Biochemist: One lysine of the target sits in a loop between two strands, ringed by the antibody's light chain. The target is archaeal ribonuclease P protein component 1, and the binder is an Fv.

Target: MITAKNLKKHELIGLEAEIITSNNEDLVGLKGKIVDETRNLIVLETKKGEKKILKKEATFKIKIQDEEVRVDGNVLVGRPEERIKK

Starting design: VH: QVQLKESGPGLVAPSQSLSITCTVSGFPLSKLWVHWVRQPPGKGLEWLGMMKRGGTTDYNSALKSRLSISKDNSKSQVFLKMNSLQTDDTAMYYCASLIPYESPAMAYWGQGTSVTVSS VL: DIVMTQSPSSLAMSVGQKVTMNCKSSQSLFDKAFNNNLLAWYQQKPGQSPKLLIYFASNRYSGVPDRFIGSGSGTDFTLTISSVEAEDLADYFCQQLYGDDYTFGGGTKVEIK

Backbone model:
């Protein structure tokens, strides 16, 4: 079960996300489903295309069940298997 | 190389439902967006909707109440269903796709399948 | 809904001539997050499926000849064939990918004299 506490250790694919802050202000408010991730990137699937987002350069609002969790992208750097060990 | 092929019923009676299958080969369907587009004889193109690789669908707002798009990644198939057909639904029906991270524009097209709605 | 208006509806040109066709949208197609105008151009030869020519208003798709030039921004877009060839006989469609519905223009028919 994904929770606000363990989100940073879980696979992100399938979760809905919105960019709350970003070094590139043009990305703020962009939202969609996370469809891919790498060590440093999240790929958001939006209505207008897929956008690669550097994890460390953004803050995300991620929807889990009935809650929304705000998380600094620096906490999400690394693939899920790497994040489990932290 | 992505290849798409539509398969449909050809002739459908008014008020019935249309079902068309788009079979994708040469690339995993799980990584593609697939659009549906139709073209009435001698007329222009009309976008019907799409299946995104994450499973989310979008529909032409004027037709949304009659449309359903689904897929089966393991069979590499995308399905279009349209209810309550009328004669002005007569058209060539296409599926089309684009590989992720490129433009949302439709780079790969099937040959199309003709659907005639007539009693 | 974003309305796409193409002009002219048809034109005829001799081989080697410059072809210009226009596409206007009822609202701007520029998207800040993608830093691009979300407009595509397609070619449809008689009896064939459409083929992508241009995406993001000005980017030629892989394998498209250099004679096909997309330009414009915001609401006004142009497809130019710098020196038309006999094989360019086709209908040409623009499409916006900005709104909730991905609407096409009505098309421009290009004939070769």
């Amino acid at each position: 079960m994904i929770t606000a506490k363990n989100l940073k250790k879980h696979e992100l694919i399938g979760l809905e996300a919105e960019i709350i802050t970003s070094n590139n202000e043009d990305l703020v408010g962009l939202k969609g489903k996370i469809v891919d991730e790498t060590r440093n990137l999240i790929v958001l699937e939006t209505k207008k295309g897929e956008k690669k987002i550097l994890k460390k350069e953004a803050t995300f609002k991620i929807k889990i069940q009935d809650e929304e969790v705000r998380v600094d992208g620096n906490v999400l750097v690394g693939r899920p298997e790497e994040r489990i060990k932290k | 190389q992505v290849q798409l092929k539509e398969s449909g019923p050809g002739l459908v009676a008014p008020s019935q439902s249309l079902s068309i299958t788009c079979t994708v080969s040469g690339f995993p369907l799980s990584k593609l967006w697939v659009h549906w587009v139709r073209q009435p004889p001698g007329k222009g193109l009309e976008w019907l909707g799409m299946m995104k690789r994450g499973g989310t669908t979008d529909y032409n707002s004027a037709l949304k109440s009659r449309l359903s798009i689904s897929k089966d990644n393991s069979k590499s198939q995308v399905f279009l269903k349209m209810n309550s057909l009328q004669t002005d639904d007569t058209a060539m029906y296409y599926c089309a796709s684009l590989i992720p991270y490129e433009s949302p524009a439709m780079a790969y097209w099937g040959q199309g399948t003709s659907v005639t709605v007539s009693s | 809904d974003i309305v796409m208006t193409q002009s002219p509806s048809s034109l005829a040109m001799s081989v080697g001539q410059k072809v210009t066709m226009n596409c206007k949208s009822s609202q701007s197609l520029f998207d800040k997050a993608f830093n691009n105008n979300l407009l595509a151009w397609y070619q449809q030869k008689p009896g064939q499926s459409p083929k992508l020519l241009i995406y993001f208003a000005s980017n030629r798709y892989s394998g498209v000849p250099d004679r096909f030039i997309g330009s414009g921004s915001g609401t006004d877009f142009t497809l130019t064939i710098s020196s038309v060839e006999a094989e360019d006989l086709a209908d040409y469609f623009c499409q916006q990918l900005y709104g909730d519905d991905y609407t096409f223009g009505g098309g421009t028919k290009v004939e070769i004299k």

Structural biologist: That is Lys48. Numbering is sequential along each chain; I label binder residues heavy or light, and unlabelled residues are the target's. Every structure and outcome here is computed, and nothing is measured.

Biochemist: With the starting design as the running best, what does heavy Thr56Val do?

Structural biologist: The score is essentially unchanged, so the running best stays. Both side chains only graze Lys33 and Glu45, suggesting the hydroxyl contributes little.

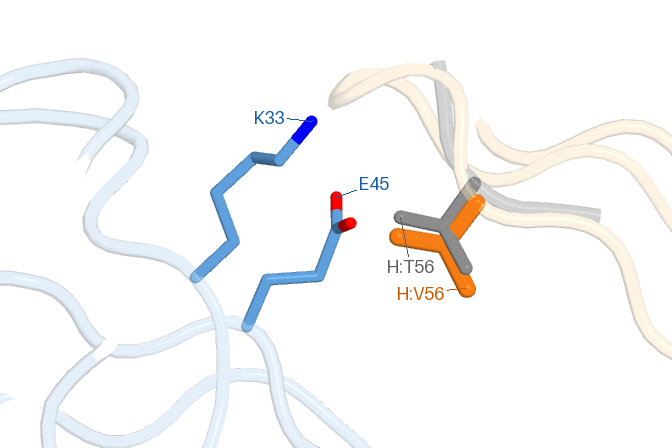
Heavy Thr56Val near Lys33 and Glu45, with the old side chain gray, the new one orange and target residues blue. Dashes in these pictures mark polar contacts in a single prediction; some don't hold up in repeat predictions, and the text doesn't count them.

Biochemist: And heavy Arg53Ser + Gly54Ala?

Structural biologist: Far inferior by the score, with no reliable placement of the binder. Heavy Arg53 normally lies against Val35 and forms a salt bridge with Glu50, while heavy Gly54 makes backbone hydrogen bonds to Lys33 and Glu45. Losing the charge may matter, but the swaps are confounded.

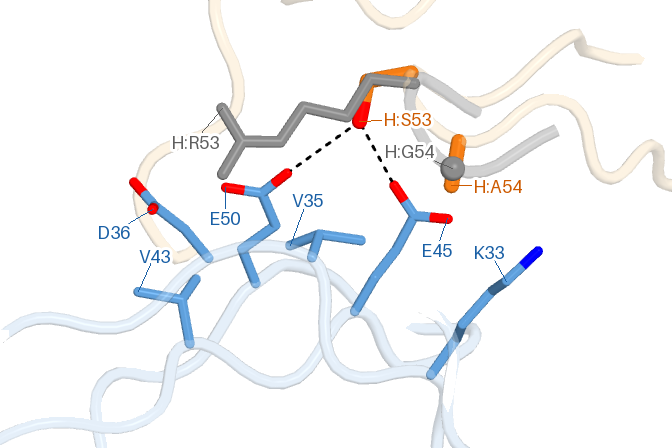
Heavy Arg53Ser + Gly54Ala with Lys33, Val35, Glu45 and Glu50.

Biochemist: What about light Phe34Tyr + Leu38Gly?

Structural biologist: The modelled interaction gets much weaker, and the pose is uncertain. Originally, light Phe34 covers Lys48 through Lys51, and light Leu38 rests on Lys48. An added hydroxyl or a deleted side chain could each spoil that nonpolar cover.

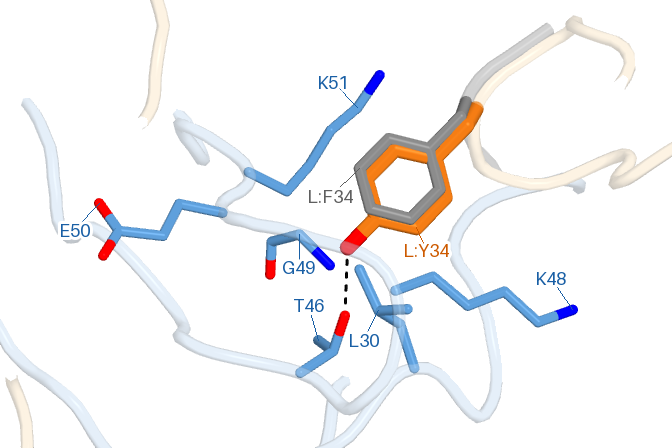
Light Phe34Tyr beside Lys48, Gly49, Glu50 and Lys51.

Biochemist: How does heavy Lys52Asn + Arg53Tyr fare?

Structural biologist: It is far inferior by the score, and no trustworthy complex emerges. The original residues meet Glu45 and Glu50, so removing both positive charges plausibly leaves this acidic patch unmatched.

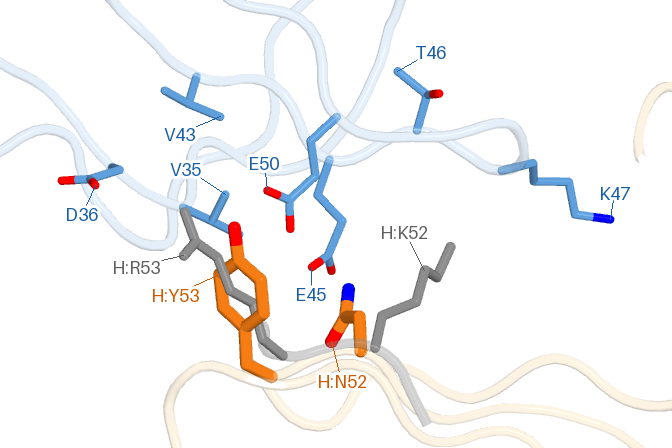
Heavy Lys52Asn + Arg53Tyr laid onto the earlier design's pose, near Glu45 and Glu50.

Biochemist: Heavy Trp33Asn + Tyr101Trp?

Structural biologist: The modelled interaction gets weaker. Heavy Trp33 spans Glu45, Gly49 and Glu50, hydrogen-bonding to the last; asparagine merely brushes Glu45. Heavy Tyr101 leans on Val43 and Lys52, whereas tryptophan finds no lasting partner. Either loss could be responsible.

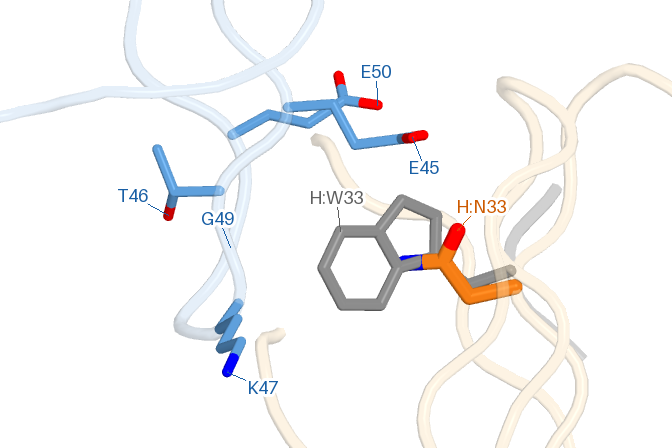
Heavy Trp33Asn with Glu45, Gly49 and Glu50.

Biochemist: And heavy Trp33Asn + light Asp31Glu?

Structural biologist: By the score, that variant is far inferior, and its docking is unresolved. Besides removing the indole, it lengthens light Asp31, the salt-bridge partner of Lys48. Keeping the charge may not preserve the geometry.

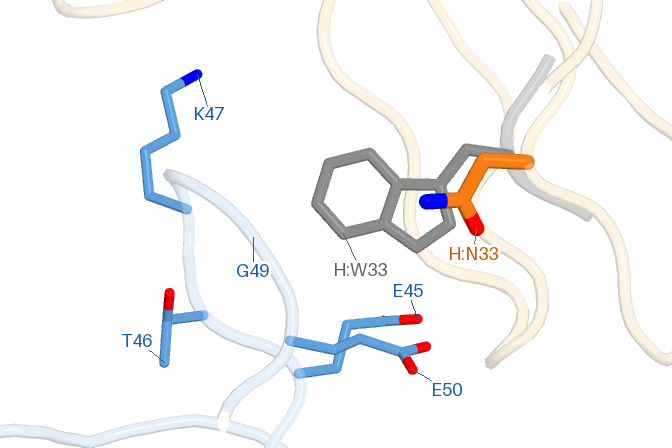
Heavy Trp33Asn near Glu45, Lys47 and Glu50.

Biochemist: What happens with heavy Gly54Ala + light Phe34Met?

Structural biologist: A weaker modelled interaction. Alanine touches Lys33 but lacks glycine's backbone hydrogen bonds. Methionine keeps Gly49 and Lys51 but lets go of Lys48 and Glu50, perhaps because a flexible chain covers less than a flat ring.

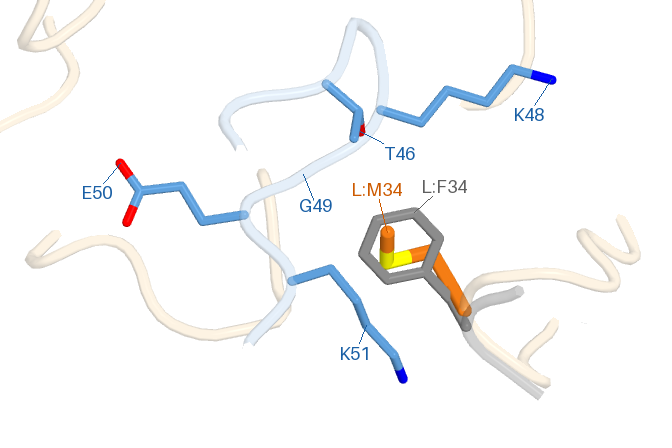
Light Phe34Met against the stretch from Lys48 to Lys51.

Biochemist: Heavy Trp33Leu + Tyr101Glu?

Structural biologist: The score rates it far inferior, and the binder has no dependable position. Two rings disappear, along with the indole's ability to hydrogen-bond to Glu50. Leucine and glutamate together apparently cannot replace them.

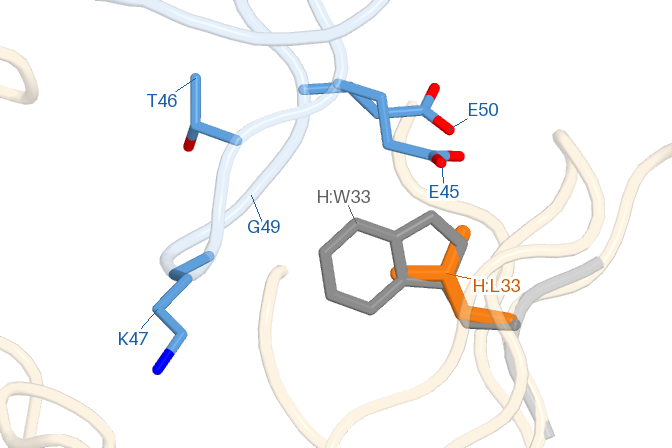
Heavy Trp33Leu laid onto the earlier design's pose, near Glu45, Gly49 and Glu50.

Biochemist: How about heavy Thr56Arg + light Ala33Trp?

Structural biologist: The modelled interaction gets much weaker. Arginine forms a new salt bridge with Glu16. Tryptophan retains alanine's contacts with Leu30 and Lys51, adding packing on Leu27 and Gly29 and hydrogen bonds to the Asp26 and Leu27 backbone. Light Lys32 loses Asp26, but the contacts hardly explain so large a drop.

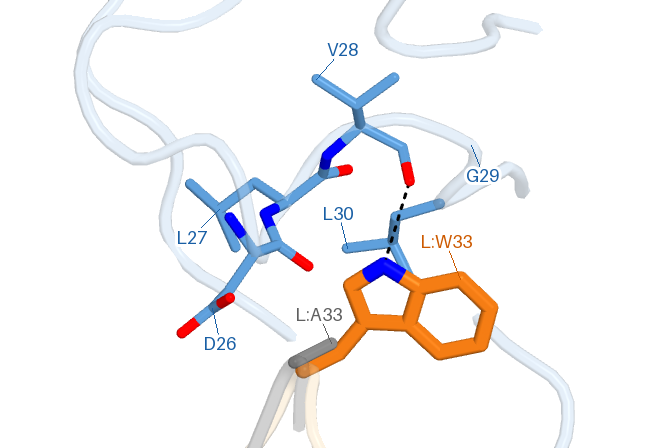
Light Ala33Trp beside Asp26, Leu27, Gly29 and Leu30.

Biochemist: And light Tyr98Phe + Tyr102Asp?

Structural biologist: Superior by the score, it becomes the running best. Phenylalanine rests on Lys48 as tyrosine does. Aspartate gives up a hydrogen bond to the Lys47 backbone without gaining a stable partner, while heavy Lys52 gains one to the Thr46 backbone. Negative charge near the lysines may help, though neither swap is isolated.

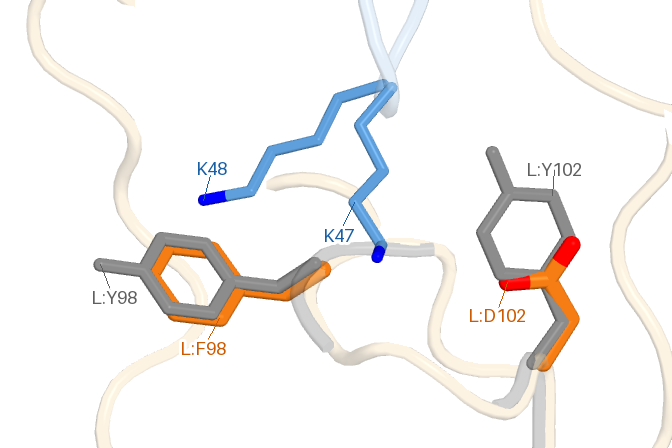
Light Tyr98Phe + Tyr102Asp with Lys47 and Lys48.

Biochemist: On that background, light Leu38Tyr?

Structural biologist: The modelled interaction gets weaker. Tyrosine still lies against Lys48 and adds a hydrogen bond to its backbone. However, heavy Trp33 shifts its packing from Glu50 to Lys47, and heavy Lys52 loses its bond to Thr46. The larger ring seems to unsettle the wider interface.

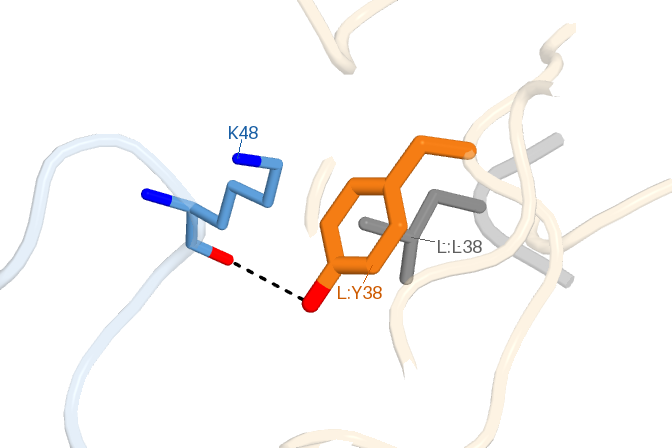
Light Leu38Tyr next to Lys48.

Biochemist: Heavy Pro100Ile + light Leu97Asn?

Structural biologist: It scores about level and is not kept. Isoleucine loses proline's contact with Glu50, and asparagine skims Lys48 just as leucine does. Both positions look fairly tolerant.

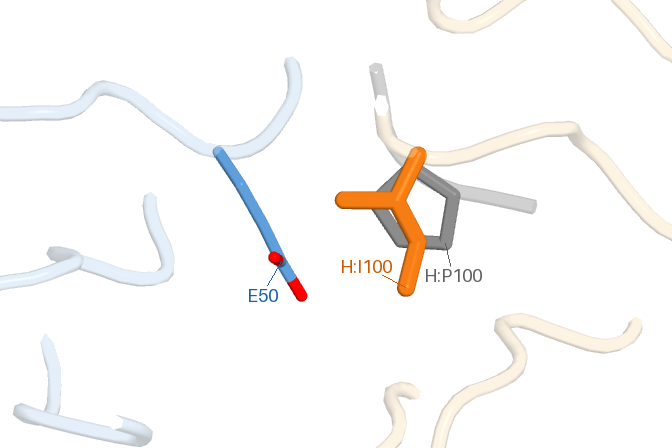
Heavy Pro100Ile near Glu50.

Biochemist: What does heavy Gly54Ser + Pro104Ser do?

Structural biologist: The modelled interaction gets stronger, making this the running best. Heavy Ser54 drops the backbone bond to Lys33, keeps the one to Glu45, and adds a side-chain hydrogen bond there, which alanine cannot offer. Heavy Trp33 also reaches Lys48. Heavy position 104 has no persistent target contact either way, but it could contribute through loop shape.

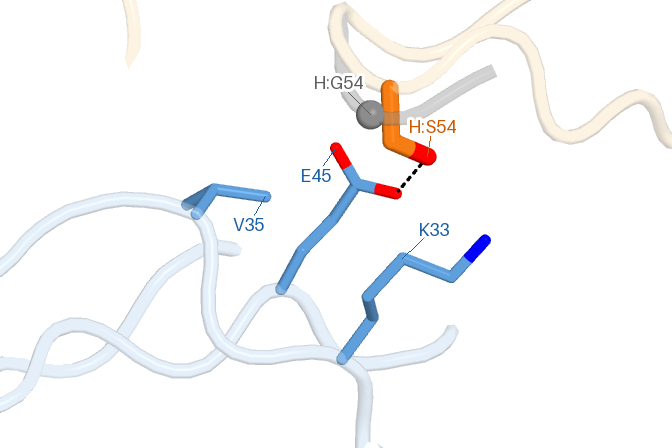
Heavy Gly54Ser with Lys33, Val35 and Glu45.

Biochemist: Then heavy Asp58Glu + light Phe34Met?

Structural biologist: This variant is inferior by the score. The salt bridge from heavy Asp58 to Lys47 fades to a glancing touch, suggesting glutamate is too long. Methionine holds only Lys51 of the stretch phenylalanine covers.

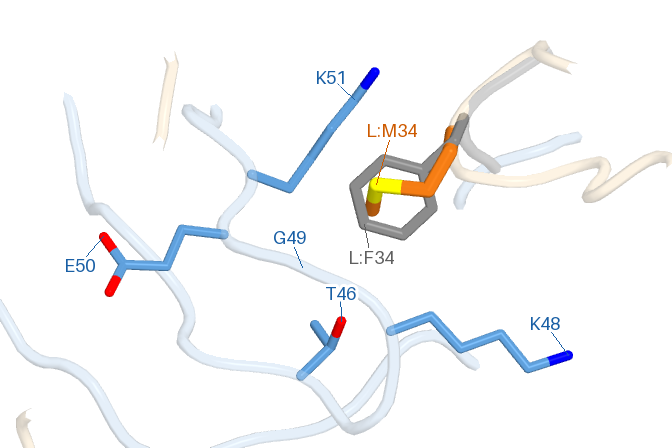
Light Phe34Met near Lys48, Glu50 and Lys51.

Biochemist: Heavy Tyr101Arg + light Phe34Gln?

Structural biologist: Here the modelled interaction gets much weaker. Arginine pairs with Asp36 in place of tyrosine's packing on Glu50 and Lys52. Glutamine only skirts Lys48 through Glu50, and heavy Trp33 loses Glu50 altogether. A new salt bridge seems poor compensation for that aromatic cover.

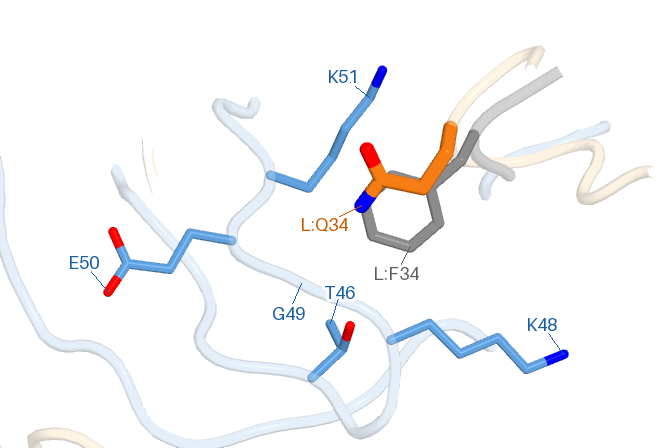
Light Phe34Gln beside Lys48, Gly49 and Glu50.

Biochemist: And heavy Lys52Arg?

Structural biologist: It is superior by the score and takes over as the running best. Arginine keeps Glu45 and Lys47 and also packs against Thr46, probably helped by its broad guanidinium group. Heavy Trp33, heavy Met50 and light Gly99 now engage Lys47, although heavy Trp33 leaves Lys48 and heavy Arg53 loses its backbone bond to Glu45.

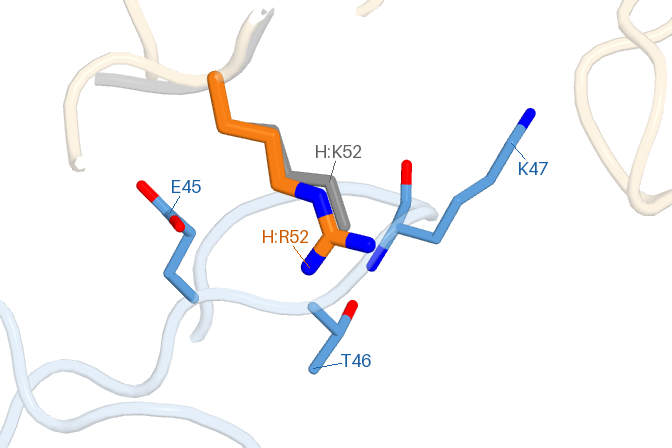
Heavy Lys52Arg with Glu45, Thr46 and Lys47.

Biochemist: What about light Phe34Ala + Leu97Met?

Structural biologist: The modelled interaction gets weaker. Alanine loses the ring's hold on Lys48 through Lys51, while methionine stays as peripheral as leucine. Heavy Arg53 also trades packing on Glu50 for its bond to Glu45. The missing ring is the likelier cause, though that is unproven.

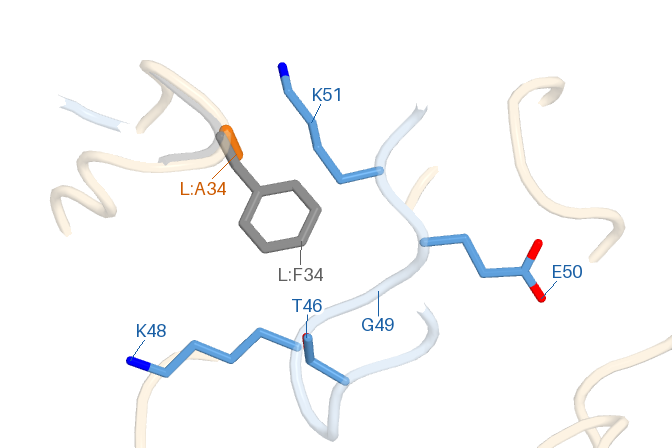
Light Phe34Ala facing the stretch from Lys48 to Lys51.

Biochemist: Heavy Arg52Glu + Tyr101Asp?

Structural biologist: Inferior by the score. Glutamate loses Thr46 and Lys47 and sits close to Glu45, where like charges should repel. Aspartate forms a salt bridge with the target's Lys52 but gives up tyrosine's packing and its hydrogen bond to the Glu50 backbone.

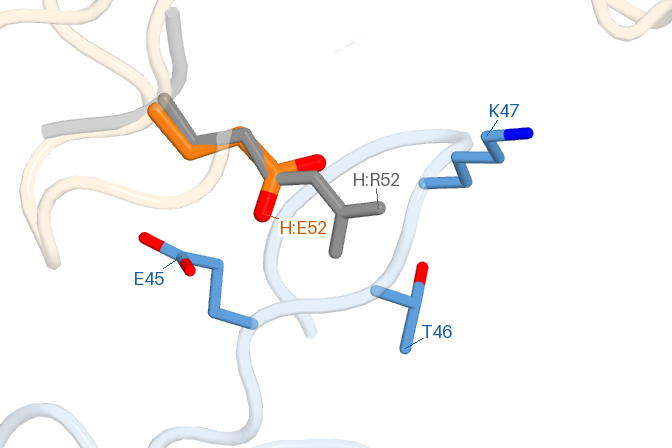
Heavy Arg52Glu near Glu45, Thr46 and Lys47.

Biochemist: Which design comes out best overall?

Structural biologist: The one carrying heavy Lys52Arg + Gly54Ser + Pro104Ser and light Tyr98Phe + Tyr102Asp. It is far superior to the start by the score, with a confidently predicted interface in which light Asp102 now forms a salt bridge with Lys47.

Final design: VH: QVQLKESGPGLVAPSQSLSITCTVSGFPLSKLWVHWVRQPPGKGLEWLGMMRRSGTTDYNSALKSRLSISKDNSKSQVFLKMNSLQTDDTAMYYCASLIPYESSAMAYWGQGTSVTVSS VL: DIVMTQSPSSLAMSVGQKVTMNCKSSQSLFDKAFNNNLLAWYQQKPGQSPKLLIYFASNRYSGVPDRFIGSGSGTDFTLTISSVEAEDLADYFCQQLFGDDDTFGGGTKVEIK

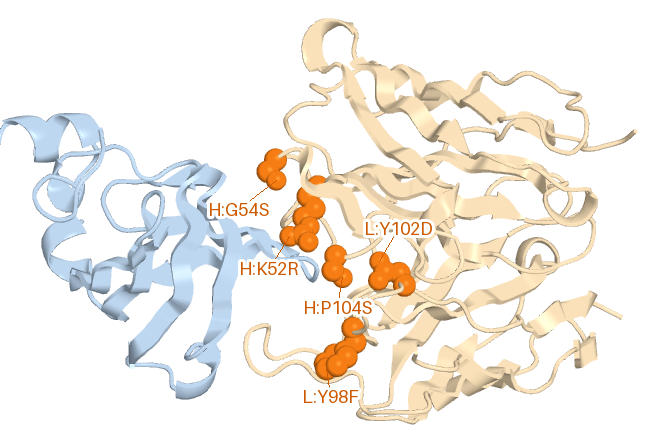
The whole final complex, with the target pale blue, the binder pale orange and side chains that differ from the start as orange spheres.

Biochemist: So what does this target want from a binder?

Structural biologist: The predictions favor enclosing the hairpin from Glu45 to Lys52 with aromatic rings and matched charges. Heavy Trp33, heavy Tyr101 and light Phe34 supply the rings around Glu50. Heavy Arg52 and Arg53 face the glutamates, with small, polar heavy Ser54 bonding to Glu45. Aspartates at light 31, light 102 and heavy 58 meet the loop's lysines, while light Leu38 and Phe98 offer nonpolar surfaces to Lys48.

They disfavor replacing those rings, lengthening light Asp31 or heavy Asp58, putting an acid beside Glu45, and adding bulk at light 33 or 38. Most of those warnings rest on paired swaps, so individual blame remains uncertain.